Exposed hydrophobic side chains on a set of helices pose a problem of fit: a binder has to cover them closely while accommodating the polar and charged groups around them. The site here, on the calponin-homology domain of human dystrophin, mixes aromatic and aliphatic residues with glutamine, threonine and lysine. Every structure and outcome below comes from computational prediction, not from an assay.

The target sequence is: DVQKKTFTKWVNAQFSKFGKQHIENLFSDLQDGRRLLDLLEGLTGQKLPKEKGSTRVHALNNVNKALRVLQNNNVDLVNIGSTDIVDGNHKLTLGLIWNIILHWQ

The starting binder is an antibody Fv: VH: EVQLVQSGAEVKKPGASVKVSCKASGYEFILYPIHWVRQAPGQGLEWIGYIKPVFDEETYARKFQGRVTMTADTSTSTVYMELSSLRSEDTAVYYCARPRIPRYSELGYWGQGTLVTVSS VL: DVQVTQSPSSLSASVGDRVTITCRSSQSLLDSNGKNRLSWYLHKPGKAPQLLIYEASKRLSGVPDRFSGSGSGTDFTLTISSLQPEDFATYYCQQTLRVPLTFGQGTKVEIK

Modelled complex:
Amino acid sequence: DVQKKTFTKWVNAQFSKFGKQHIENLFSDLQDGRRLLDLLEGLTGQKLPKEKGSTRVHALNNVNKALRVLQNNNVDLVNIGSTDIVDGNHKLTLGLIWNIILHWQ
Amino acid sequence: EVQLVQSGAEVKKPGASVKVSCKASGYEFILYPIHWVRQAPGQGLEWIGYIKPVFDEETYARKFQGRVTMTADTSTSTVYMELSSLRSEDTAVYYCARPRIPRYSELGYWGQGTLVTVSS
Amino acid sequence: DVQVTQSPSSLSASVGDRVTITCRSSQSLLDSNGKNRLSWYLHKPGKAPQLLIYEASKRLSGVPDRFSGSGSGTDFTLTISSLQPEDFATYYCQQTLRVPLTFGQGTKVEIK
């Protein structure tokens, strides 16, 4: 609960810096990968187009793109897959965000 | 402004325990580990360990394993270091310190130090 | 464990002198990103240690430019180009590549 609140605050501080809408729920608002791509676009400066659709396959594709960007930036992703994020796994979503914080904070 | 404020000096007898506090302010407390470093009279700096409040995870130097316990209270943004079975050799100034950035251990911010005196 | 050894253990110098302190590590301190995990601190009695240099050569903001760090791998140097009265202190190197984090034994810089 303290982790969720603090990590959400950090993500939203980045979104404020990038001029983007805030998220409300870290676990549900990242499931489709769109906000994750928004975050990484701001952090890396790289344009990261999103899938046009909203199916599970589109969400998995968005999250896979995000994970690939993170790997390319030497972020540790041990045991985190795109299905974990799309399914809203609390522990693995927190782990993903922590590794982003650790790299960019 | 990042600040680390430590509890006051302690005088202890051999065999006792001491618990030193380190209250953090001016930054997001759980994002950064807190390290503990000591300096005995006439000696150099010695690393004791750190705690990562984000996961309540601790790592201690082998020399202190079994005698030191570090805890974090996120509600008060305070870290505690408890050293048990005190000996005269544990007489030292104890510092808490926070790294510049969470990933690396370059200790950019330090508490004022807490003198712990162990005398028989 | 990674050991770091400083030399000299002490030195005497006058204001205006150039001072050089060395730090030798038992293992390379290059990390996987090619950065040297070696820091330098200044410590005066009654005060907390002060970080001066990180990544072997990067000055922390607010540290005067007379302080410079150099070296790579196992051999590192802290240089004070023109010693000032406030620089009389003990200096420590620290490796931060591997736990346990280890400090050198210190170099006491004294007024001649």
């Amino acid at each position: 609960d303290v982790q969720k609140k603090t990590f959400t605050k950090w993500v939203n501080a980045q979104f404020s810096k990038f001029g983007k809408q805030h998220i409300e729920n870290l676990f549900s608002d990242l499931q489709d990968g769109r906000r994750l791509l928004d975050l990484l676009e701001g952090l890396t400066g790289q344009k990261l187009p999103k899938e046009k659709g909203s199916t599970r396959v589109h969400a998995l594709n968005n999250v896979n793109k995000a994970l690939r960007v993170l790997q390319n930036n030497n972020v540790d992703l041990v045991n985190i897959g795109s299905t974990d994020i799309v399914d809203g796994n609390h522990k693995l979503t927190l782990g993903l965000i922590w590794n982003i914080i650790l790299h960019w904070q | 402004e990042v600040q680390l404020v430590q509890s006051g000096a302690e005088v202890k007898k051999p065999g006792a325990s001491v618990k030193v506090s380190c209250k953090a302010s001016g930054y997001e407390f759980i994002l950064y580990p807190i390290h503990w470093v000591r300096q005995a009279p006439g000696q150099g700096l010695e690393w004791i360990g750190y705690i990562k409040p984000v996961f309540d995870e601790e790592t201690y130097a082998r020399k202190f394993q079994g005698r030191v316990t570090m805890t974090a209270d996120t509600s008060t943004s305070t870290v505690y270091m408890e050293l048990s079975s005190l000996r005269s050799e544990d007489t030292a100034v104890y510092y808490c310190a926070r790294p510049r950035i969470p990933r690396y251990s370059e200790l950019g911010y330090w508490g004022q130090g807490t003198l712990v005196t162990v005398s028989s | 464990d990674v050991q770091v050894t400083q030399s000299p253990s002490s030195l005497s110098a006058s204001v205006g002198d150039r001072v050089t302190i060395t730090c030798r590590s038992s293992q390379s301190l290059l990390d996987s990103n090619g950065k040297n995990r070696l820091s330098w601190y200044l410590h005066k009695p009654g005060k907390a240690p002060q970080l001066l240099i990180y990544e072997a050569s990067k000055r922390l903001s607010g540290v005067p430019d007379r302080f410079s760090g150099s070296g790579s791998g196992t051999d590192f140097t802290l240089t004070i180009s023109s010693l000032q009265p406030e620089d009389f202190a003990t200096y420590y190197c620290q490796q931060t590549l591997r736990v346990p984090l280890t400090f050198g034994q210190g170099t006491k810089v004294e007024i001649k």

H: and L: mark the binder's heavy and light chains, each numbered sequentially, and unprefixed residues belong to the target. Each design is made from, and compared with, the best one so far, called the parent.

At the start, the first heavy loop lays H:I30 against V2, Q3 and T6, and H:L31 against T6, F7 and I101. Beside them, H:E28 forms a salt bridge with K9 and H:Y32 hydrogen-bonds to Q105. In the second loop, H:V54 covers F7 and W98 and makes a backbone hydrogen bond to Q3, while H:F55 meets Q3 and W98. In the third, H:P102 rests on Q105 and H:R103 on L102.

What does H:I30->V + H:L31->Y + H:F55->M do?

It gives a far poorer predicted binder. Three packing residues change at once, and the antibody can no longer be placed reliably. Tyrosine may crowd the leucine's space by F7, and methionine removes a ring from W98, but the effects cannot be separated.

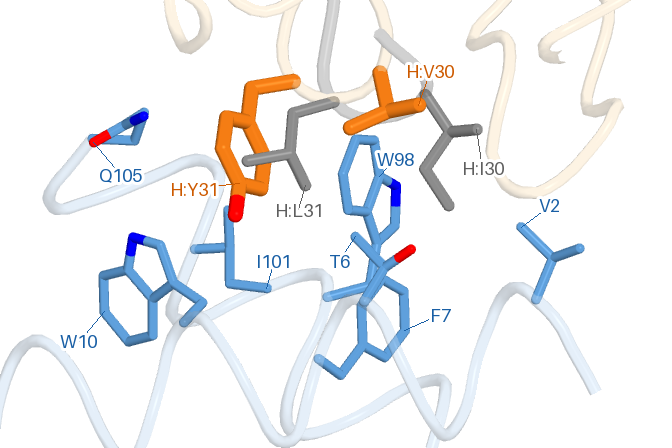
H:L31->Y and H:I30->V, old side chains gray and new ones orange, with target residues including V2, T6 and F7 in blue. Each close-up shows one of several predicted models, with close polar atoms joined by dashes; the text follows the consensus of the predictions, so the two can differ.

How does H:L31->K + H:V54->I fare?

It is predicted to bind much more weakly, with no trustworthy pose. Both original residues touch F7. Putting a charge on that nonpolar surface is a plausible cost, though the larger isoleucine may also fit badly.

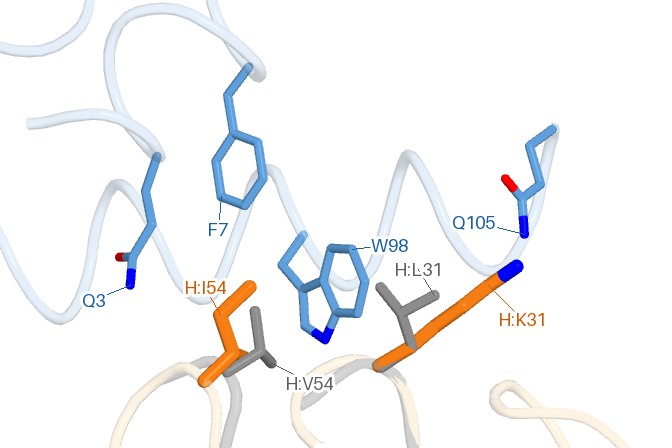
H:V54->I and H:L31->K with Q3, F7 and W98, the old binder overlaid on the new pose.

What comes of H:R103->K + L:N33->S?

Predicted binding is about unchanged, and the parent stays. Lysine lies against L102 as arginine does, probably because both have a long hydrocarbon stem. The light chain loses a faint touch on N74, and the contacts of H:I30 with Q3 and H:L31 with I101 drop out at no evident cost.

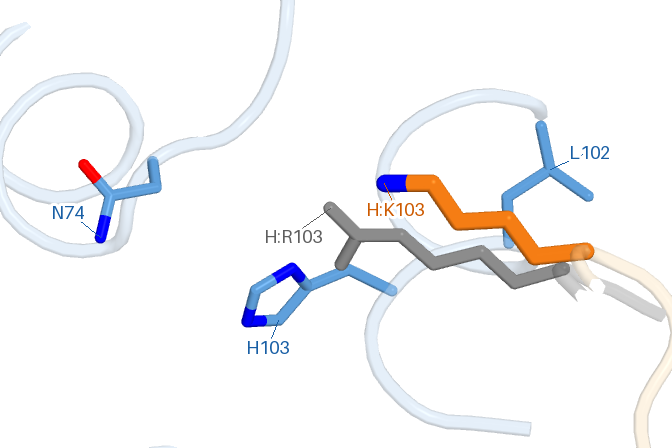
H:R103->K with N74, L102 and H103.

What happens with H:F55->W + H:R103->K?

This is a far better predicted binder and becomes the parent. Where phenylalanine meets Q3 and W98, tryptophan spans F7 and W98, while lysine keeps the L102 contact. The larger ring plausibly covers the aromatic pair more fully, although this design does not test it alone.

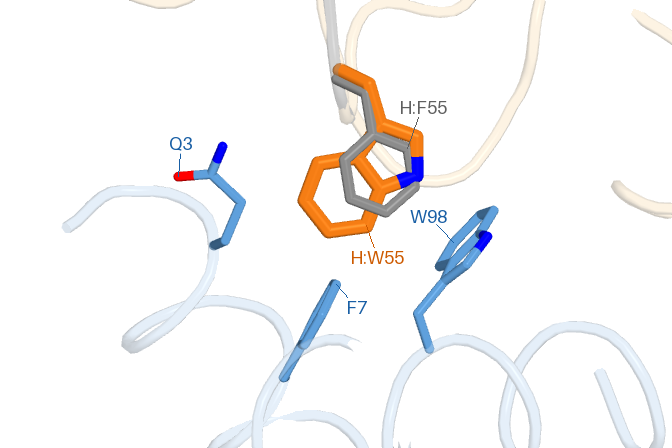
H:F55->W with Q3, F7 and W98.

Where does H:W55->F + L:R37->Y + L:L60->Q land?

It scores far below the parent. Phenylalanine holds W98 but loses F7, and H:I30 leaves Q3 as H:T74 picks up V2. Neither light position has a lasting contact before or after. That fits a role for tryptophan's reach, without excluding indirect light-chain effects.

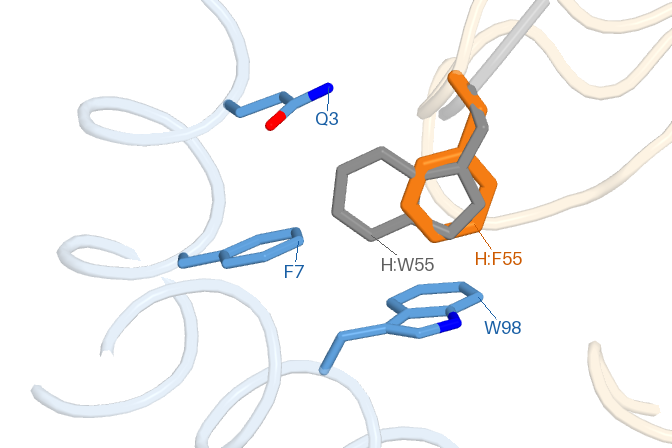
H:W55->F with Q3, F7 and W98.

What is the effect of H:P33->I + H:E106->D + L:R37->L?

The predicted effect is strongly negative. None of these residues, old or new, steadily touches the target, and a new contact between H:T74 and V2 does not explain the drop. One possibility is that the proline helps shape the first heavy loop.

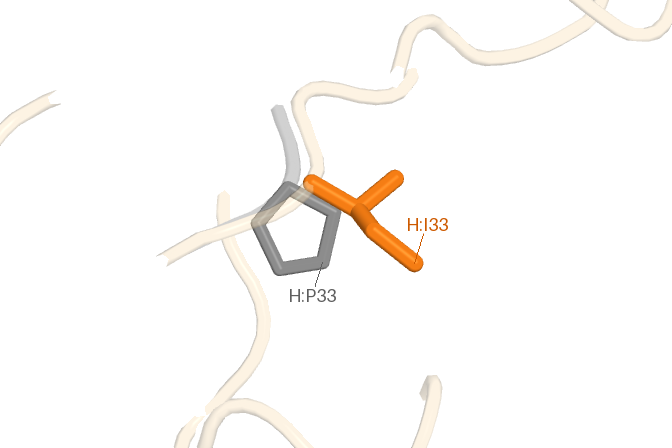
H:P33->I, with no target residue near enough to draw.

How does H:L31->M + H:K52->Q + H:I101->T compare?

It scores level with the parent and is not kept. Methionine retains T6 and I101 but trades F7 and W98 for W10 and Q105, suggesting that a flexible nonpolar chain can find other packing. H:Q52 stays off the target, H:T101 grazes Q105 as isoleucine does, and H:I30 loses Q3.

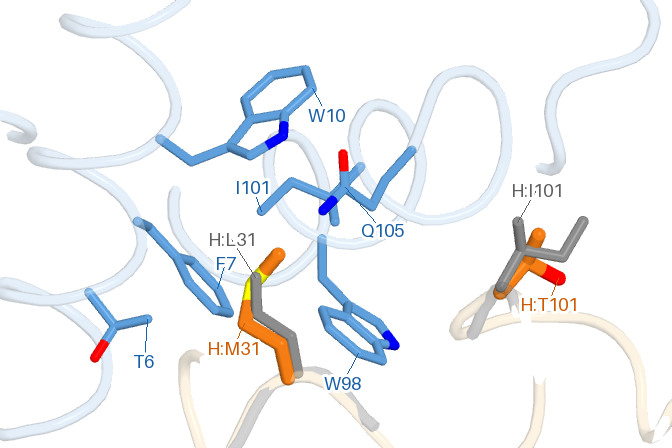
H:L31->M and H:I101->T with T6, F7, W10 and Q105.

What does H:V54->W + H:W55->I bring?

Predicted binding is much weaker, and the pose becomes uncertain. In the parent, a small branched residue and then a large ring share F7 and W98. Reversing that order keeps the pair hydrophobic, so shape seems to matter as well as greasiness.

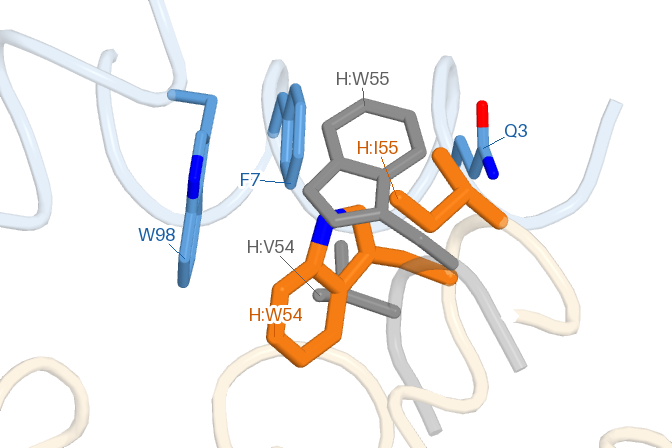
H:V54->W and H:W55->I with Q3, F7 and W98.

What about H:Y32->N + H:W55->T + H:I101->N?

The design is a far poorer predicted binder, with no dependable placement. Small polar residues replace the tyrosine that bonds to Q105, the ring over F7 and W98, and an isoleucine at the rim. Lost aromatic cover is a likely contributor.

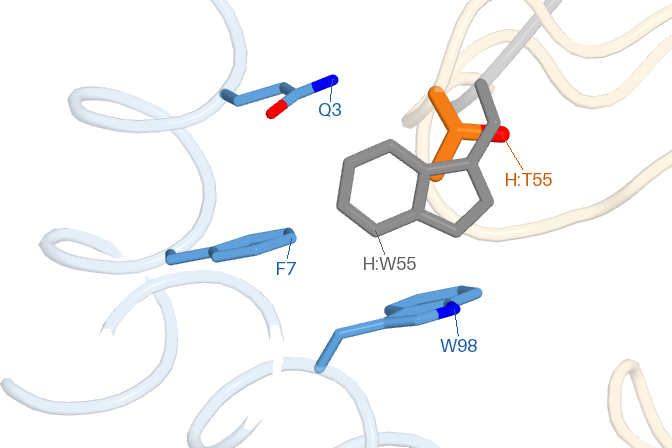
H:W55->T with Q3, F7 and W98.

How does H:E28->D + H:V54->F turn out?

It scores far below the parent, and its modelled contacts are unreliable. The parent's glutamate lies along T6 and pairs with K9. Aspartate keeps the charge with less reach, while phenylalanine may be too bulky for the valine's place on F7 and W98. Either could be responsible.

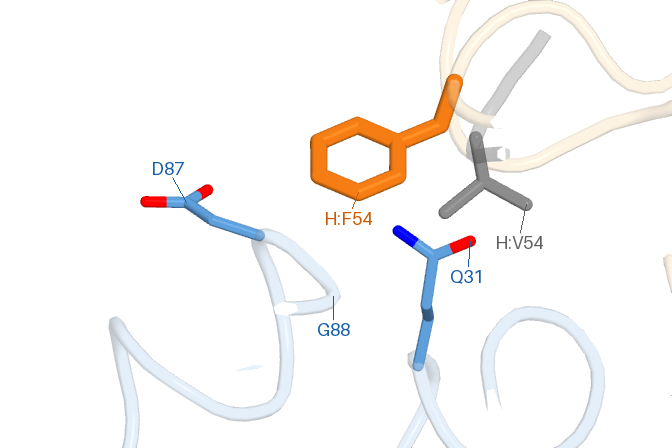
H:V54->F with target Q31, D87 and G88, the old binder overlaid on the new pose.

What follows from H:I30->V + H:K103->R + L:L60->A?

The predicted effect is neutral, so the parent stands. Valine keeps V2 and T6 but lets go of Q3, which H:W55 now touches. Arginine takes lysine's place on L102, and the light position stays clear of the target. Both conservative heavy-chain swaps appear tolerated.

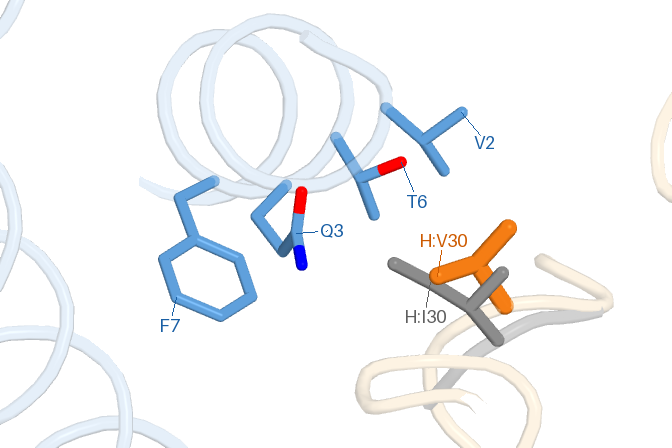
H:I30->V with V2, Q3, T6 and F7.

How does H:I101->T + H:E106->D + L:N33->S fare?

It is predicted to bind slightly more tightly, and all three edits carry forward. Threonine skims Q105 just as isoleucine does, and the other positions have no stable contact either way. The contacts leave this small gain unexplained.

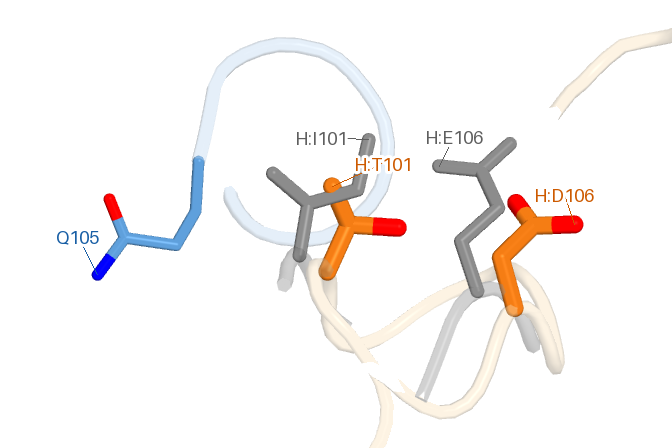
H:I101->T and H:E106->D with Q105.

What does H:L31->M + H:K52->E + H:P99->T do?

It makes a poorer predicted binder. Methionine keeps T6 but leaves F7 and I101 for W10 and Q105, while H:E28 gains T6. Giving up target I101, which methionine retains in the earlier neutral design, may matter. The other edits make no steady contact, but reversing a charge or removing a proline could act indirectly.

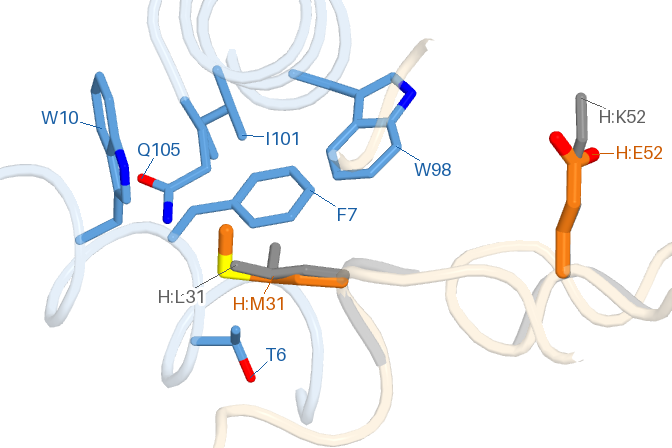
H:L31->M and H:K52->E with F7, W10, I101 and Q105.

Where does H:D56->N + H:E57->I + H:T101->I land?

It scores below the parent, even though the restored isoleucine sits more fully against Q105. Neither the two acidic residues nor their replacements engage the target, so the contacts offer no clear cause.

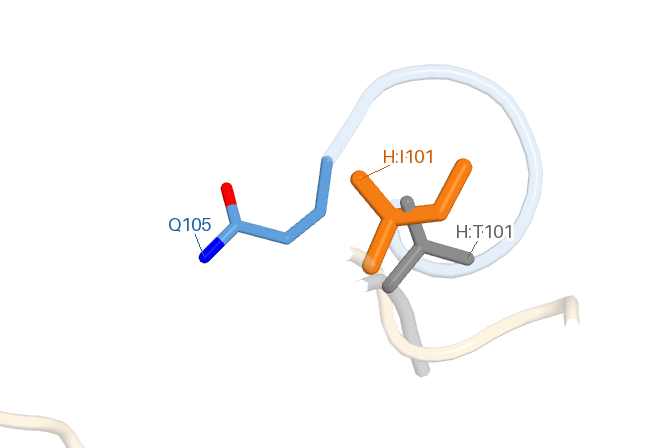
H:T101->I with Q105.

What happens with H:L31->M + H:W55->F + H:K103->R?

The design is predicted to bind far more weakly. Methionine again moves from F7 and I101 to W10 and Q105, phenylalanine keeps only W98, and arginine just brushes L102. H:E28 gains T6, but F7 loses cover from both loops, which may account for the size of the fall.

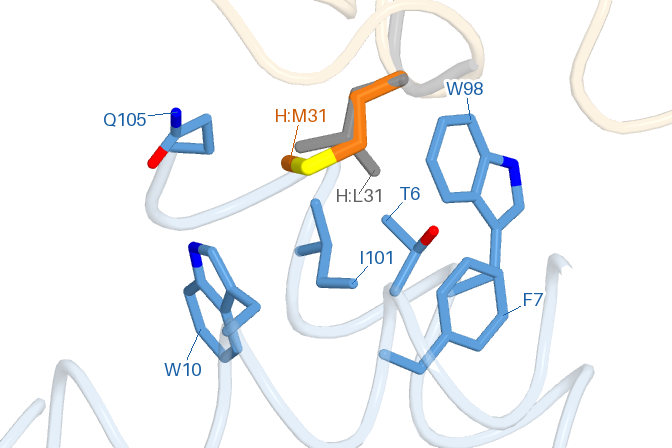
H:L31->M with T6, F7, W10 and I101.

What comes of H:Y32->T + H:V54->N + H:T101->S?

The predicted effect is large and negative, and no convincing pose emerges. In this parent H:Y32 and H:T101 only graze Q105, so suspicion falls mainly on the polar asparagine replacing valine against F7 and W98.

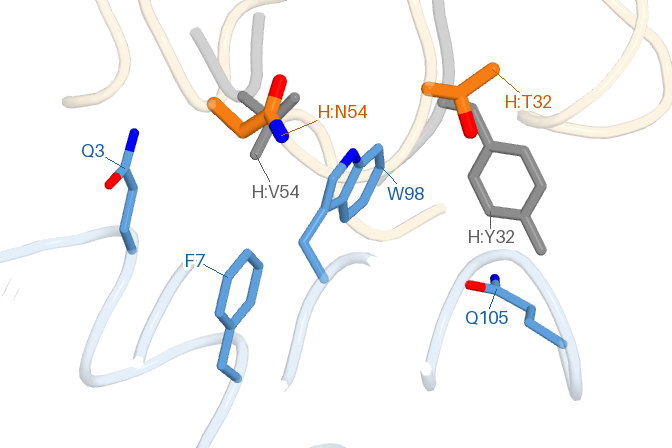
H:V54->N and H:Y32->T with Q3, F7, W98 and Q105.

How does L:R37->L + L:K58->N compare?

It is a poorer predicted binder. Two positive charges go from positions that have no regular target contact before or after. H:T74 gains V2, which hints at a shifted fit but does not explain the loss.

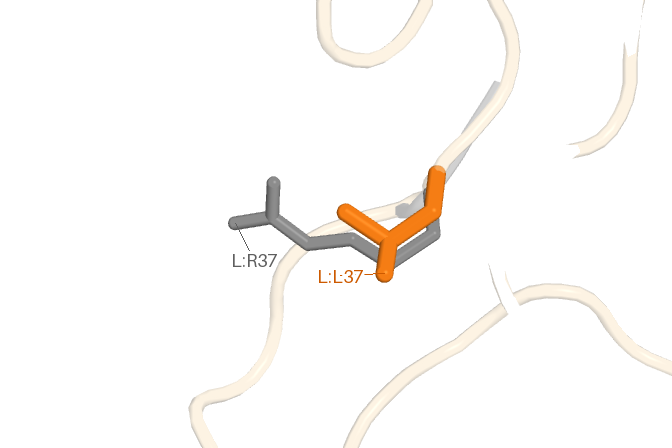
L:R37->L, with no target residue near enough to draw.

What is the effect of H:E57->T + H:E58->K + L:V99->T?

The design scores slightly above the parent and replaces it. None of the three positions steadily meets the target in either form. The second heavy loop becomes less negative, so a longer-range charge effect is possible, but the contacts give no evidence for it.

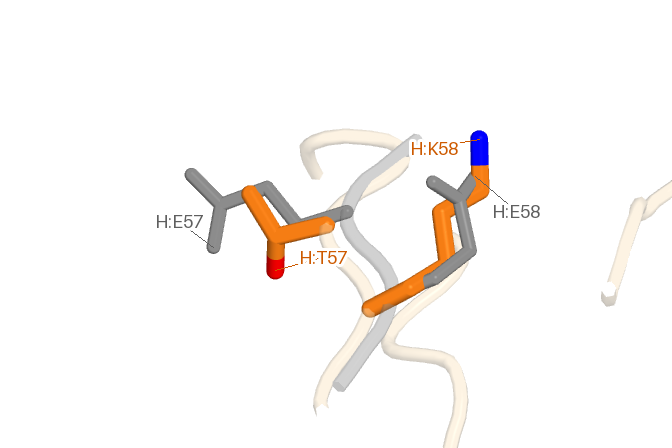
H:E57->T and H:E58->K, with no target residue near enough to draw.

What does H:I30->W + H:L31->F + H:T101->N bring?

It is predicted to bind much more weakly and lacks a credible pose. Large rings replace the aliphatic pair that fits against V2, Q3, T6, F7 and I101. Crowding is a reasonable guess, though the asparagine replacing threonine near Q105 is not tested separately.

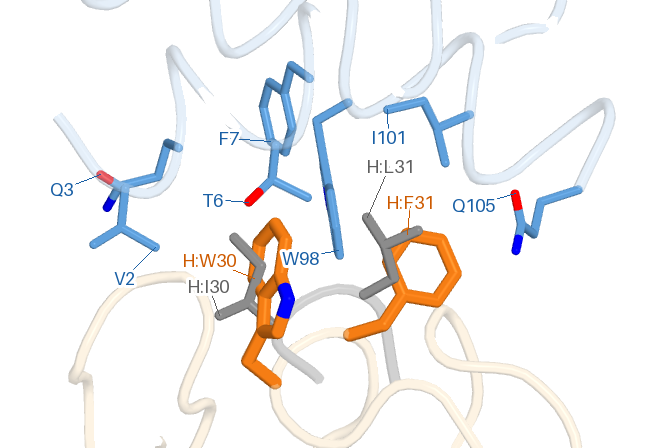
H:L31->F and H:I30->W with V2, Q3, T6, F7 and I101.

Which design is best overall?

It carries H:F55->W + H:E57->T + H:E58->K + H:I101->T + H:R103->K + H:E106->D + L:N33->S + L:V99->T. It is a far better predicted binder than the start, with a confidently modelled interface.

Its sequence is: VH: EVQLVQSGAEVKKPGASVKVSCKASGYEFILYPIHWVRQAPGQGLEWIGYIKPVWDTKTYARKFQGRVTMTADTSTSTVYMELSSLRSEDTAVYYCARPRTPKYSDLGYWGQGTLVTVSS VL: DVQVTQSPSSLSASVGDRVTITCRSSQSLLDSSGKNRLSWYLHKPGKAPQLLIYEASKRLSGVPDRFSGSGSGTDFTLTISSLQPEDFATYYCQQTLRTPLTFGQGTKVEIK

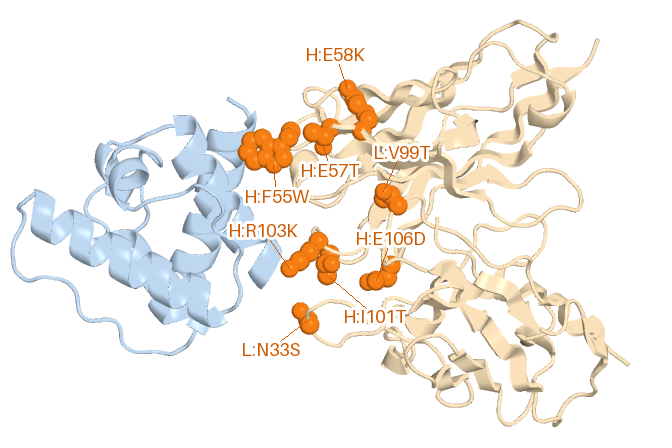
The whole final complex, target pale blue and binder pale orange, with side chains that differ from the start as orange spheres.

What does this target want from a binder?

The predictions favor close nonpolar cover of F7 and W98, supplied by tryptophan at H:55 beside a compact valine at H:54 with its backbone hydrogen bond to Q3. They favor aliphatic residues in the first heavy loop: isoleucine or valine at H:30, and leucine at H:31, where methionine is at best neutral. Around this core, H:E28 pairs with K9, and H:Y32 and H:P102 hold Q105. Either lysine or arginine appears acceptable at H:103.

The predictions disfavor designs with aromatic bulk at H:30, H:31 or H:54, charged or polar groups facing F7, or a smaller residue at H:55, although each lesson comes from combined edits. Positions outside the interface also deserve care: the gains there are slight, and every design that replaces L:R37, H:P33 or H:P99 scores below its parent.